The target is the MmyB-like transcription regulator ligand binding domain-containing protein from Nocardia.

Target sequence: MARASSPRRDSRPTSTTLPSGKILRAYLDPLQTVLDGNEVLHRMMPCLDKADHNGMRWMLTQPPVTRVYGWRGELLDLVRNLRTVLARYRNDPRAQELVRTLRKDIAFRSAWDGTPMQVTYDWPRTTPMRLRIPGTRQPLALNLEINEYGACSEVLVVHGLYSTPAIVC

Starting minibinder sequence: SDDDDPTEAGQNRRVERGFGKMIELIRQLREVAARSTAAERRAARARNAALLQRKVDEYAPGNPYLRKILESMKYFAILDIYPD

This is the structural model for those sequences.
């Protein structure tokens, strides 16, 4: 039970203070459905249930649009990853429906149509995802790794490491 | 077989253990399928889907999150191994 304290005259902060030393951990299916996630995941991805527990659908909702610094660049990276996975599962009805639904969003469609076919599950460690946390001035820097678990491409494991808040220029 | 640790770390270890058992079974099924004809793979699909479901039930008793993960693994593995 932790609460963030604003360094300014902001209203009483929410309970989004993140414990030191904890990591974000999630298990995904190949289509980016969050099968399970720890408390850190749910704090960083609020309202995931309203996105059918899907990371790409969530990325297109309002919280990420307003919270993620450089949101369009992050969307492009995520779409590059998704293109390769969806090509592998192109005959799967779930994959077909996901693409059809996502293409209704203009930002997704623009990124999808402009993205070359490239596999990249290694999000750049030199470019951490930066998030605005309600009730704080400092953005949170989050380094994400996405790996296949063992020799199994049917489950992806996501680890997210916090760094101390980075100064956003 | 059982880590009774109720913490997040204990849950993660149980999930990883169930993963390992399921991954190894899927690997074995994939190896057999690679040596099979298409007709043999079609004949084996329902039997091996049922086998995988029994193992989901065996590996994730009373753990709905692990069950969800293992059932997803089963679904995508069957699509990959038995494409017709």
């Amino acid at each position: 039970m932790a609460r963030a304290s604003s360094p300014r005259r902001d209203s009483r902060p929410t309970s989004t203070t993140l414990p030191s030393g904890k990591i974000l951990r999630a298990y995904l299916d190949p289509l980016q459905t969050v099968l399970d996630g720890n408390e850190v995941l749910h704090r960083m991805m609020p309202c995931l249930d309203k996105a059918d527990h899907n990371g790409m659908r969530w990325m297109l909702t309002q919280p990420p649009v307003t919270r993620v610094y450089g949101w369009r660049g992050e969307l492009l990276d995520l779409v590059r990853n998704l293109r390769t996975v969806l090509a592998r599962y192109r005959n799967d009805p779930r994959a077909q429906e996901l693409v059809r639904t996502l293409r209704k969003d203009i930002a997704f469609r623009s990124a999808w149509d402009g993205t070359p076919m490239q596999v990249t599950y290694d999000w750049p460690r030199t470019t951490p995802m930066r998030l605005r946390i309600p009730g704080t001035r400092q953005p949170l820097a989050l380094n994400l790794e996405i790996n296949e678990y063992g020799a199994c491409s049917e489950v992806l494991v996501v680890h997210g490491l916090y760094s101390t808040p980075a100064i956003v220029c | 077989s059982d880590d009774d640790d109720p913490t997040e770390a204990g849950q993660n270890r149980r999930v990883e253990r169930g993963f390992g058992k399921m991954i190894e079974l899927i690997r074995q099924l994939r190896e057999v399928a690679a040596r099979s004809t298409a007709a043999e793979r079609r004949a084996a699909r329902a039997r091996n889907a049922a086998l995988l479901q029994r193992k989901v039930d065996e590996y994730a008793p009373g753990n709905p999150y692990l069950r969800k993960i293992l059932e997803s693994m089963k679904y995508f593995a069957i699509l990959d191994i038995y494409p017709d």

Every structure and every shift in binding described here is a computed prediction, not a measurement.

Suppose someone swaps in F19W, in the binder's first helix. The starting design cannot be placed reliably on the target, so the partners of Phe19 are unknown. Would that be an upgrade for binding?

No, the prediction is more of a wash, and the starting design stays. The placement is still uncertain with Trp19, so there are no contacts to interpret.

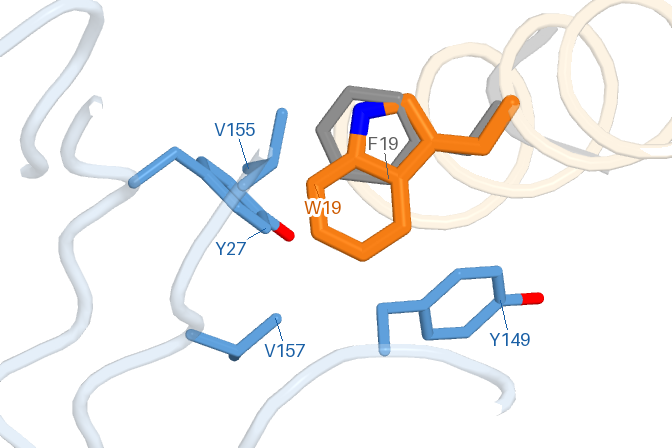
F19W near target Tyr27, Tyr149, Val155 and Val157, with the old side chain in gray, the new one in orange and target residues in blue. These views use one predicted model apiece and draw its polar contacts as dashes; some don't hold up in repeat predictions, and the text doesn't count them.

Binder Ile69, in the third helix, likewise has no assignable contacts. If the I69E variant were made, would it lose grip on the target?

Yes, its grip is predicted to loosen, and the change is dropped. Trading a hydrophobic side chain for a charged one could cost packing, but without a dependable complex that is a guess.

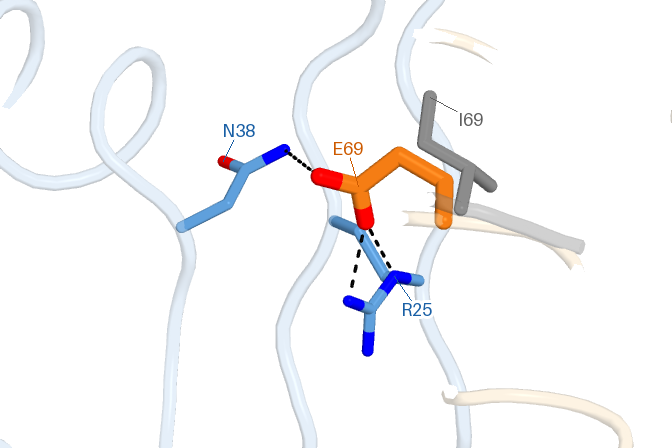
I69E, with the old binder laid onto the new pose, near target Arg25 and Asn38.

F76H puts a smaller, more polar ring in place of binder Phe76, a third-helix residue whose partners are also unresolved. Does it affect how the binder binds the target?

It seems to: predicted binding weakens, so Phe76 stays. This candidate has no trustworthy placement either, which leaves the cause open.

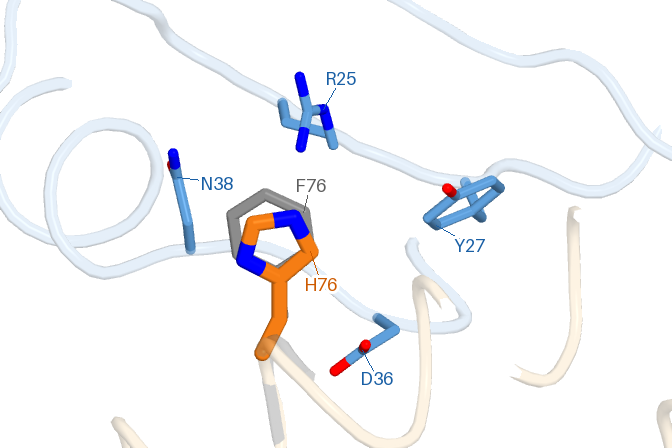
F76H, with the old binder superimposed on the new pose, near target Arg25, Tyr27, Asp36 and Asn38.

Binder Asp80 lies near the end of the third helix, with its target neighbours undetermined. Is D80E deleterious to binding?

Yes, it is predicted to be deleterious and is set aside. Glutamate keeps the charge and reaches one carbon farther, but the complex is too uncertain to show why that matters.

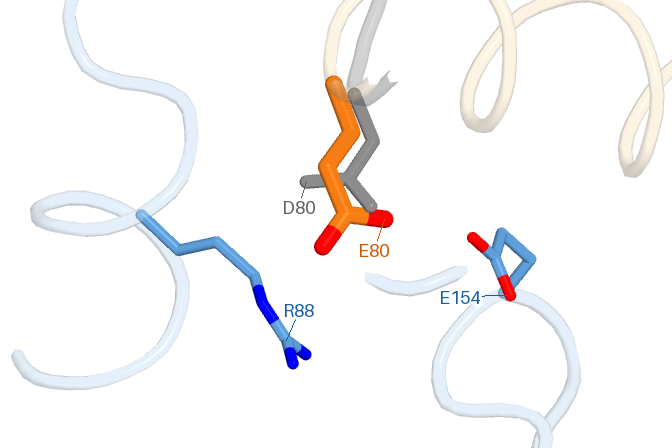
D80E beside target Arg88 and Glu154.

Suppose E8R reverses the charge of binder Glu8, early in the first helix and without known partners. Would that be an upgrade?

No, it is a computed downgrade, and the starting design remains the best design so far. No reliable contacts emerge for Arg8 to explain the result.

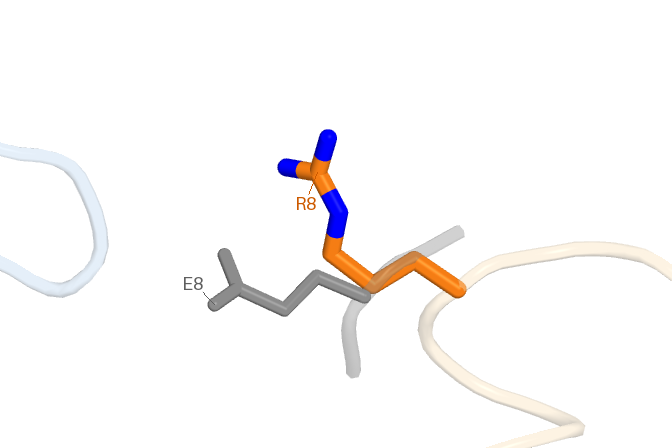
E8R, with the old binder laid onto the new pose and no target residue near enough to draw.

F19I replaces the ring of binder Phe19, still unplaced against the target, with a branched aliphatic side chain. Would this variant lose grip?

No, its predicted grip tightens greatly, and it becomes the best design so far. The binder now takes a well-defined position, with Ile19 resting against target Tyr27 and Tyr149. A compact hydrophobic group probably fits against these tyrosines in a way that the bulkier phenylalanine and tryptophan cannot.

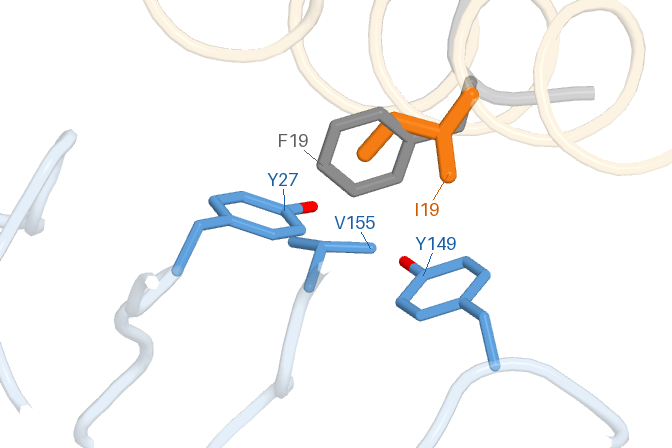
F19I among target Tyr27, Tyr149 and Val155.

With F19I carried forward, binder Ala77 in the third helix lies against target Glu154. Does A77T affect binding?

It doesn't appear to in the prediction, so Ala77 stays. Thr77 only grazes Glu154, while elsewhere binder Glu8 gains a hydrogen bond to target Asn38. Threonine's added hydroxyl and methyl groups seem to find little to do here.

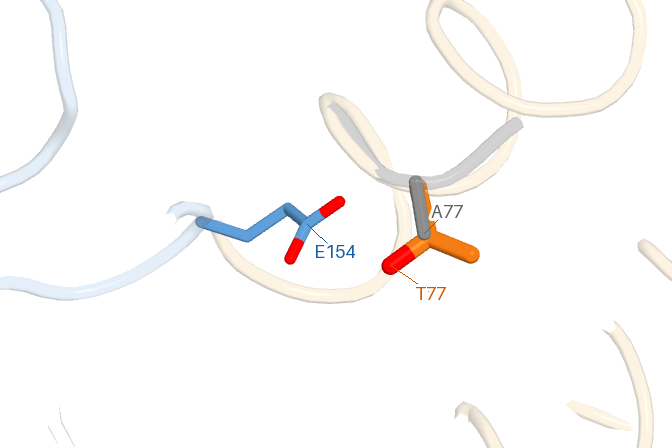
A77T next to target Glu154.

In the design carrying Ile19, binder Phe76 nestles among target Asp29, Pro30, Leu31, Tyr89 and Glu154. Is F76H deleterious in this setting?

Yes, it is computed to be deleterious, and Phe76 is kept. His76 retains the other neighbours but loses Leu31. The larger, less polar phenyl ring probably covers this partly hydrophobic patch better, which agrees with histidine's poor showing in the starting design.

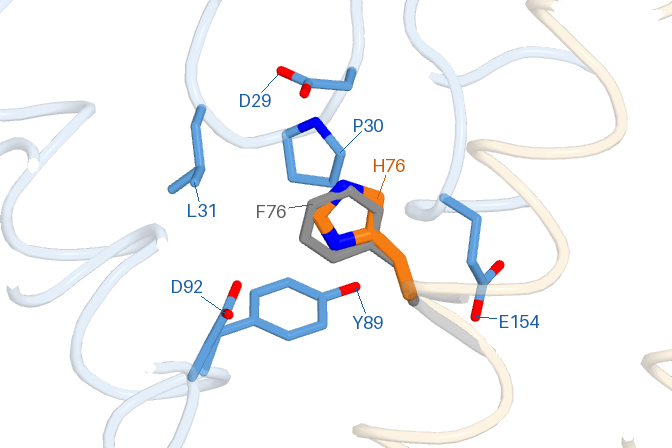
F76H among target Asp29, Pro30, Leu31, Tyr89, Asp92 and Glu154.

Binder Tyr65, at the beginning of the third helix, leans on target Asp36. Suppose someone swaps in Y65R. Would that be an upgrade?

Yes, it is a predicted upgrade, making F19I/Y65R the best design so far. Arg65 forms a salt bridge with Asp36, although binder Asn12 loses its contact with target Arg25 and its hydrogen bond to target Tyr27. The carboxylate of Asp36 is probably better served by a polar interaction than by an aromatic ring pressed against it.

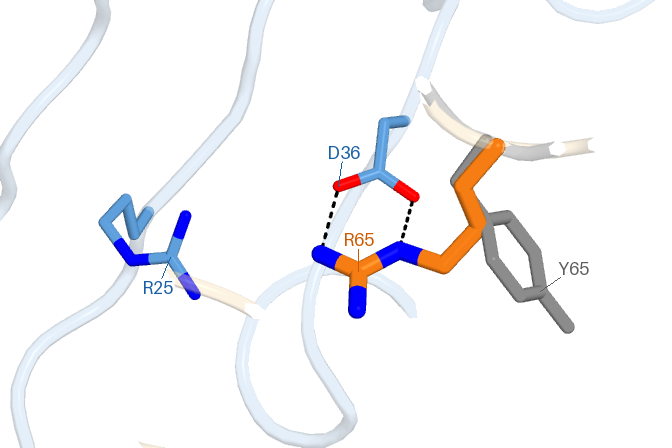
Y65R beside target Arg25 and Asp36.

Binder Asp80 now forms a salt bridge with target Arg88, but also sits near the negative charge of target Glu154. If the D80S variant were made, would it lose grip?

No, its modelled grip stays about the same, and Asp80 is retained. Ser80 gives up the salt bridge and hydrogen-bonds to Glu154, while binder Arg30 is no longer close to the similarly charged Arg88. The lost attraction may be balanced by the new bond and reduced repulsion.

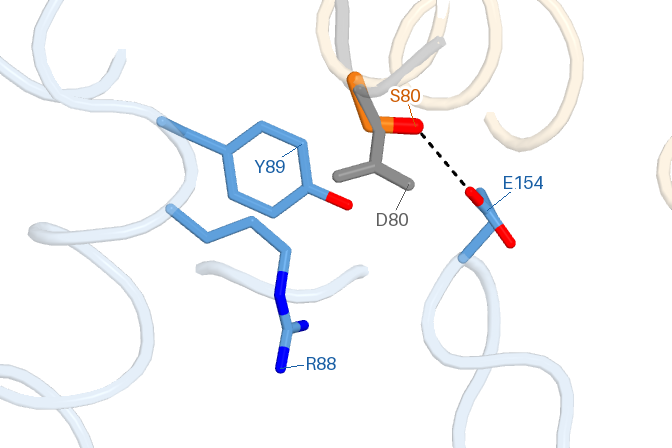
D80S near target Arg88, Tyr89 and Glu154.

Binder Val15, a helical turn from Ile19, touches target Tyr27. Does V15I affect how the two proteins bind?

Apparently not: predicted binding holds steady, and Val15 stays. Ile15 meets the same tyrosine and gains no other partner, suggesting that valine already supplies the useful hydrophobic contact.

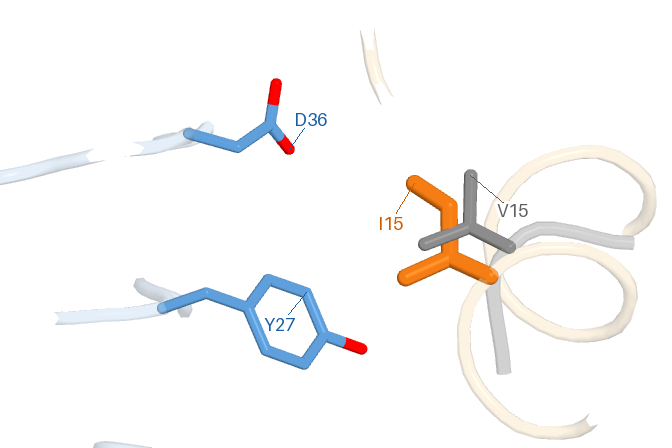
V15I near target Tyr27 and Asp36.

In the third helix, binder Tyr75 hydrogen-bonds to target Asp92 and lies against both Asp92 and Arg94. Is Y75R deleterious?

No, it is predicted to be neutral, and it is not adopted. Arg75 still touches Arg94, bringing like charges together, and loses the interactions with Asp92. These contacts look less favorable and do not explain the unchanged outcome.

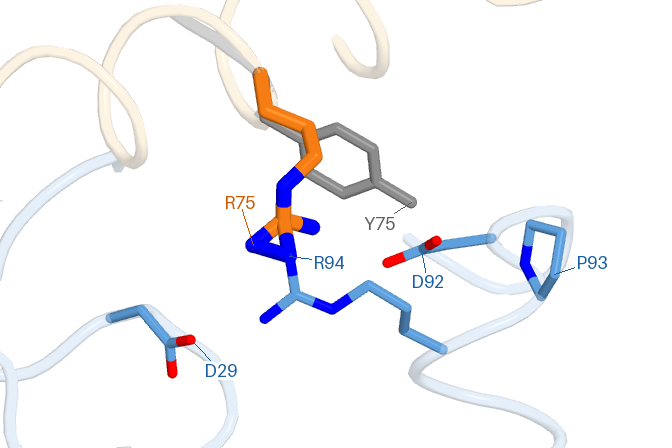
Y75R near target Asp29, Asp92, Pro93 and Arg94.

A turn farther along, binder Leu79 contacts target Tyr89 and Asp92. Suppose L79M is swapped in. Would that be an upgrade?

No, it is computed to be a wash, so Leu79 remains. Met79 keeps the contact with Asp92 and loses Tyr89, which binder Asp80 now touches. That handover may make up for the loss.

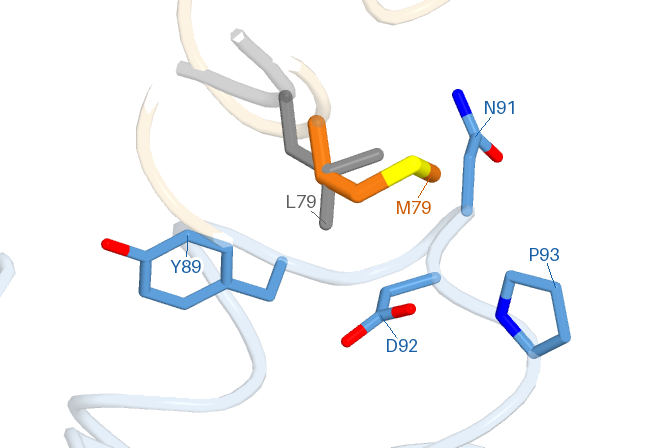
L79M near target Tyr89, Asn91, Asp92 and Pro93.

Binder Met73, midway along the third helix, fits against target Glu154 and Val155. If the M73K variant were made, would it lose grip?

Yes, its predicted grip loosens sharply, and Met73 is kept. This happens even though Lys73 forms a salt bridge with Glu154 and still touches Val155. Elsewhere, binder Ile23 loses target Cys152, and binder Ile69 trades target Asp36 for Val155. The likely cost is placing a charge in a spot suited to a nonpolar chain and disturbing the surrounding packing, which the salt bridge does not repay.

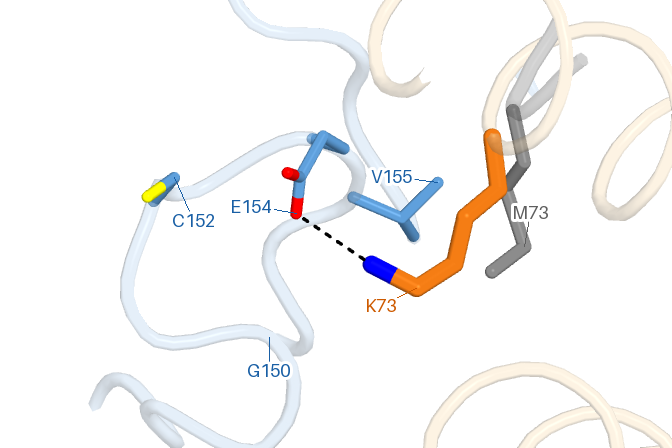
M73K among target Gly150, Cys152, Glu154 and Val155.

R65S shortens and neutralizes binder Arg65, the salt-bridge partner of target Asp36. Does it affect binding?

It doesn't appear to: the candidate is predicted to bind about as well, and Arg65 stays. Ser65 touches Asp36 and hydrogen-bonds to it. Binder Glu8 gains a salt bridge with target Lys22, binder Asn12 a contact with target Arg25, and binder Glu16 a hydrogen bond to target Tyr27, while binder Ile69 loses Asp36. A positive charge at position 65 therefore seems optional, either because a hydrogen bond suffices or because the first helix compensates.

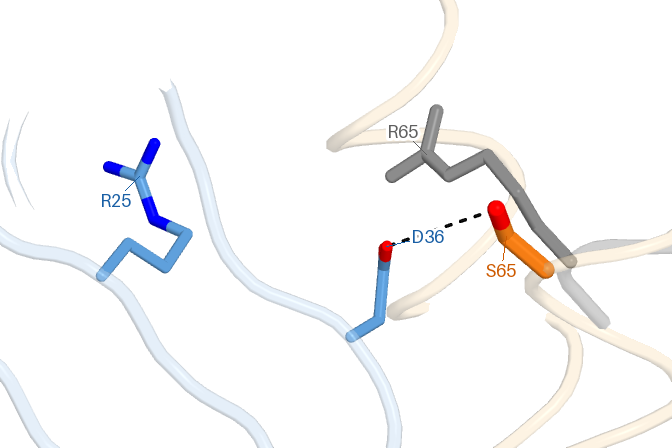
R65S beside target Arg25 and Asp36.

Binder Ile19 sits against target Tyr27 and Tyr149. Is I19W, which offers these rings an aromatic neighbour, deleterious?

Yes, it is predicted to be strongly deleterious and is discarded. Trp19 keeps Tyr27 but leaves Tyr149 for target Val155 and Val157, and binder Ile69 loses its contact with target Asp36. The indole is probably too bulky to sit where isoleucine does, consistent with tryptophan doing no better than phenylalanine in the starting design.

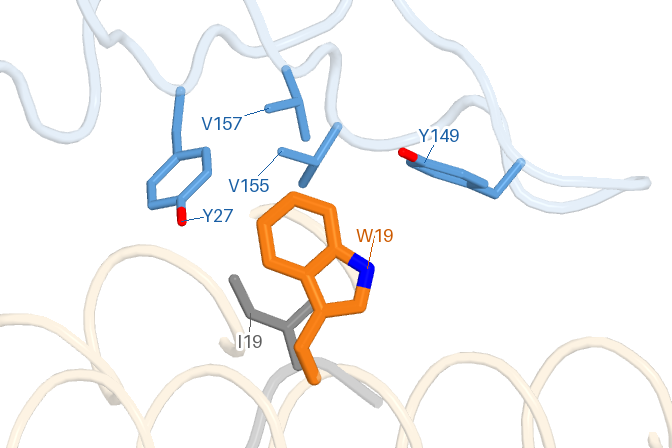
I19W among target Tyr27, Tyr149, Val155 and Val157.

The best design overall carries F19I/Y65R. It is predicted to bind far better than the start, through a confidently modelled interface.

Final sequence: SDDDDPTEAGQNRRVERGIGKMIELIRQLREVAARSTAAERRAARARNAALLQRKVDEYAPGNPRLRKILESMKYFAILDIYPD

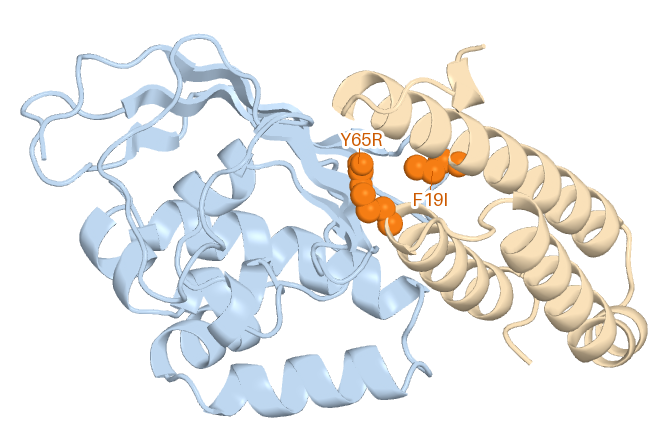
The whole final complex, with the target in pale blue, the binder in pale orange and the side chains changed by F19I/Y65R as orange spheres.

Against this target, the predictions favor a binder whose first helix presents aliphatic side chains: Val15 to target Tyr27, Ile19 to Tyr27 and Tyr149, and Ile23 to Tyr149 and Cys152. Isoleucine at position 19 brings the largest gain, while position 15 takes valine or isoleucine equally well.

On the binder's third helix, they favor nonpolar Met73 against target Glu154 and Val155, the phenyl ring of Phe76 on the target patch around Pro30, Leu31 and Tyr89, and a side chain at position 65 that bonds to target Asp36, as arginine and serine both do. Binder positions 75, 77, 79 and 80 also line the interface, but tolerate arginine, threonine, methionine and serine, respectively, as single changes.

The predictions argue most strongly against a large aromatic at binder position 19 and lysine at 73, even with its salt bridge. They also disfavor histidine at 76 and, on evidence limited to the poorly placed starting design, I69E, D80E and E8R.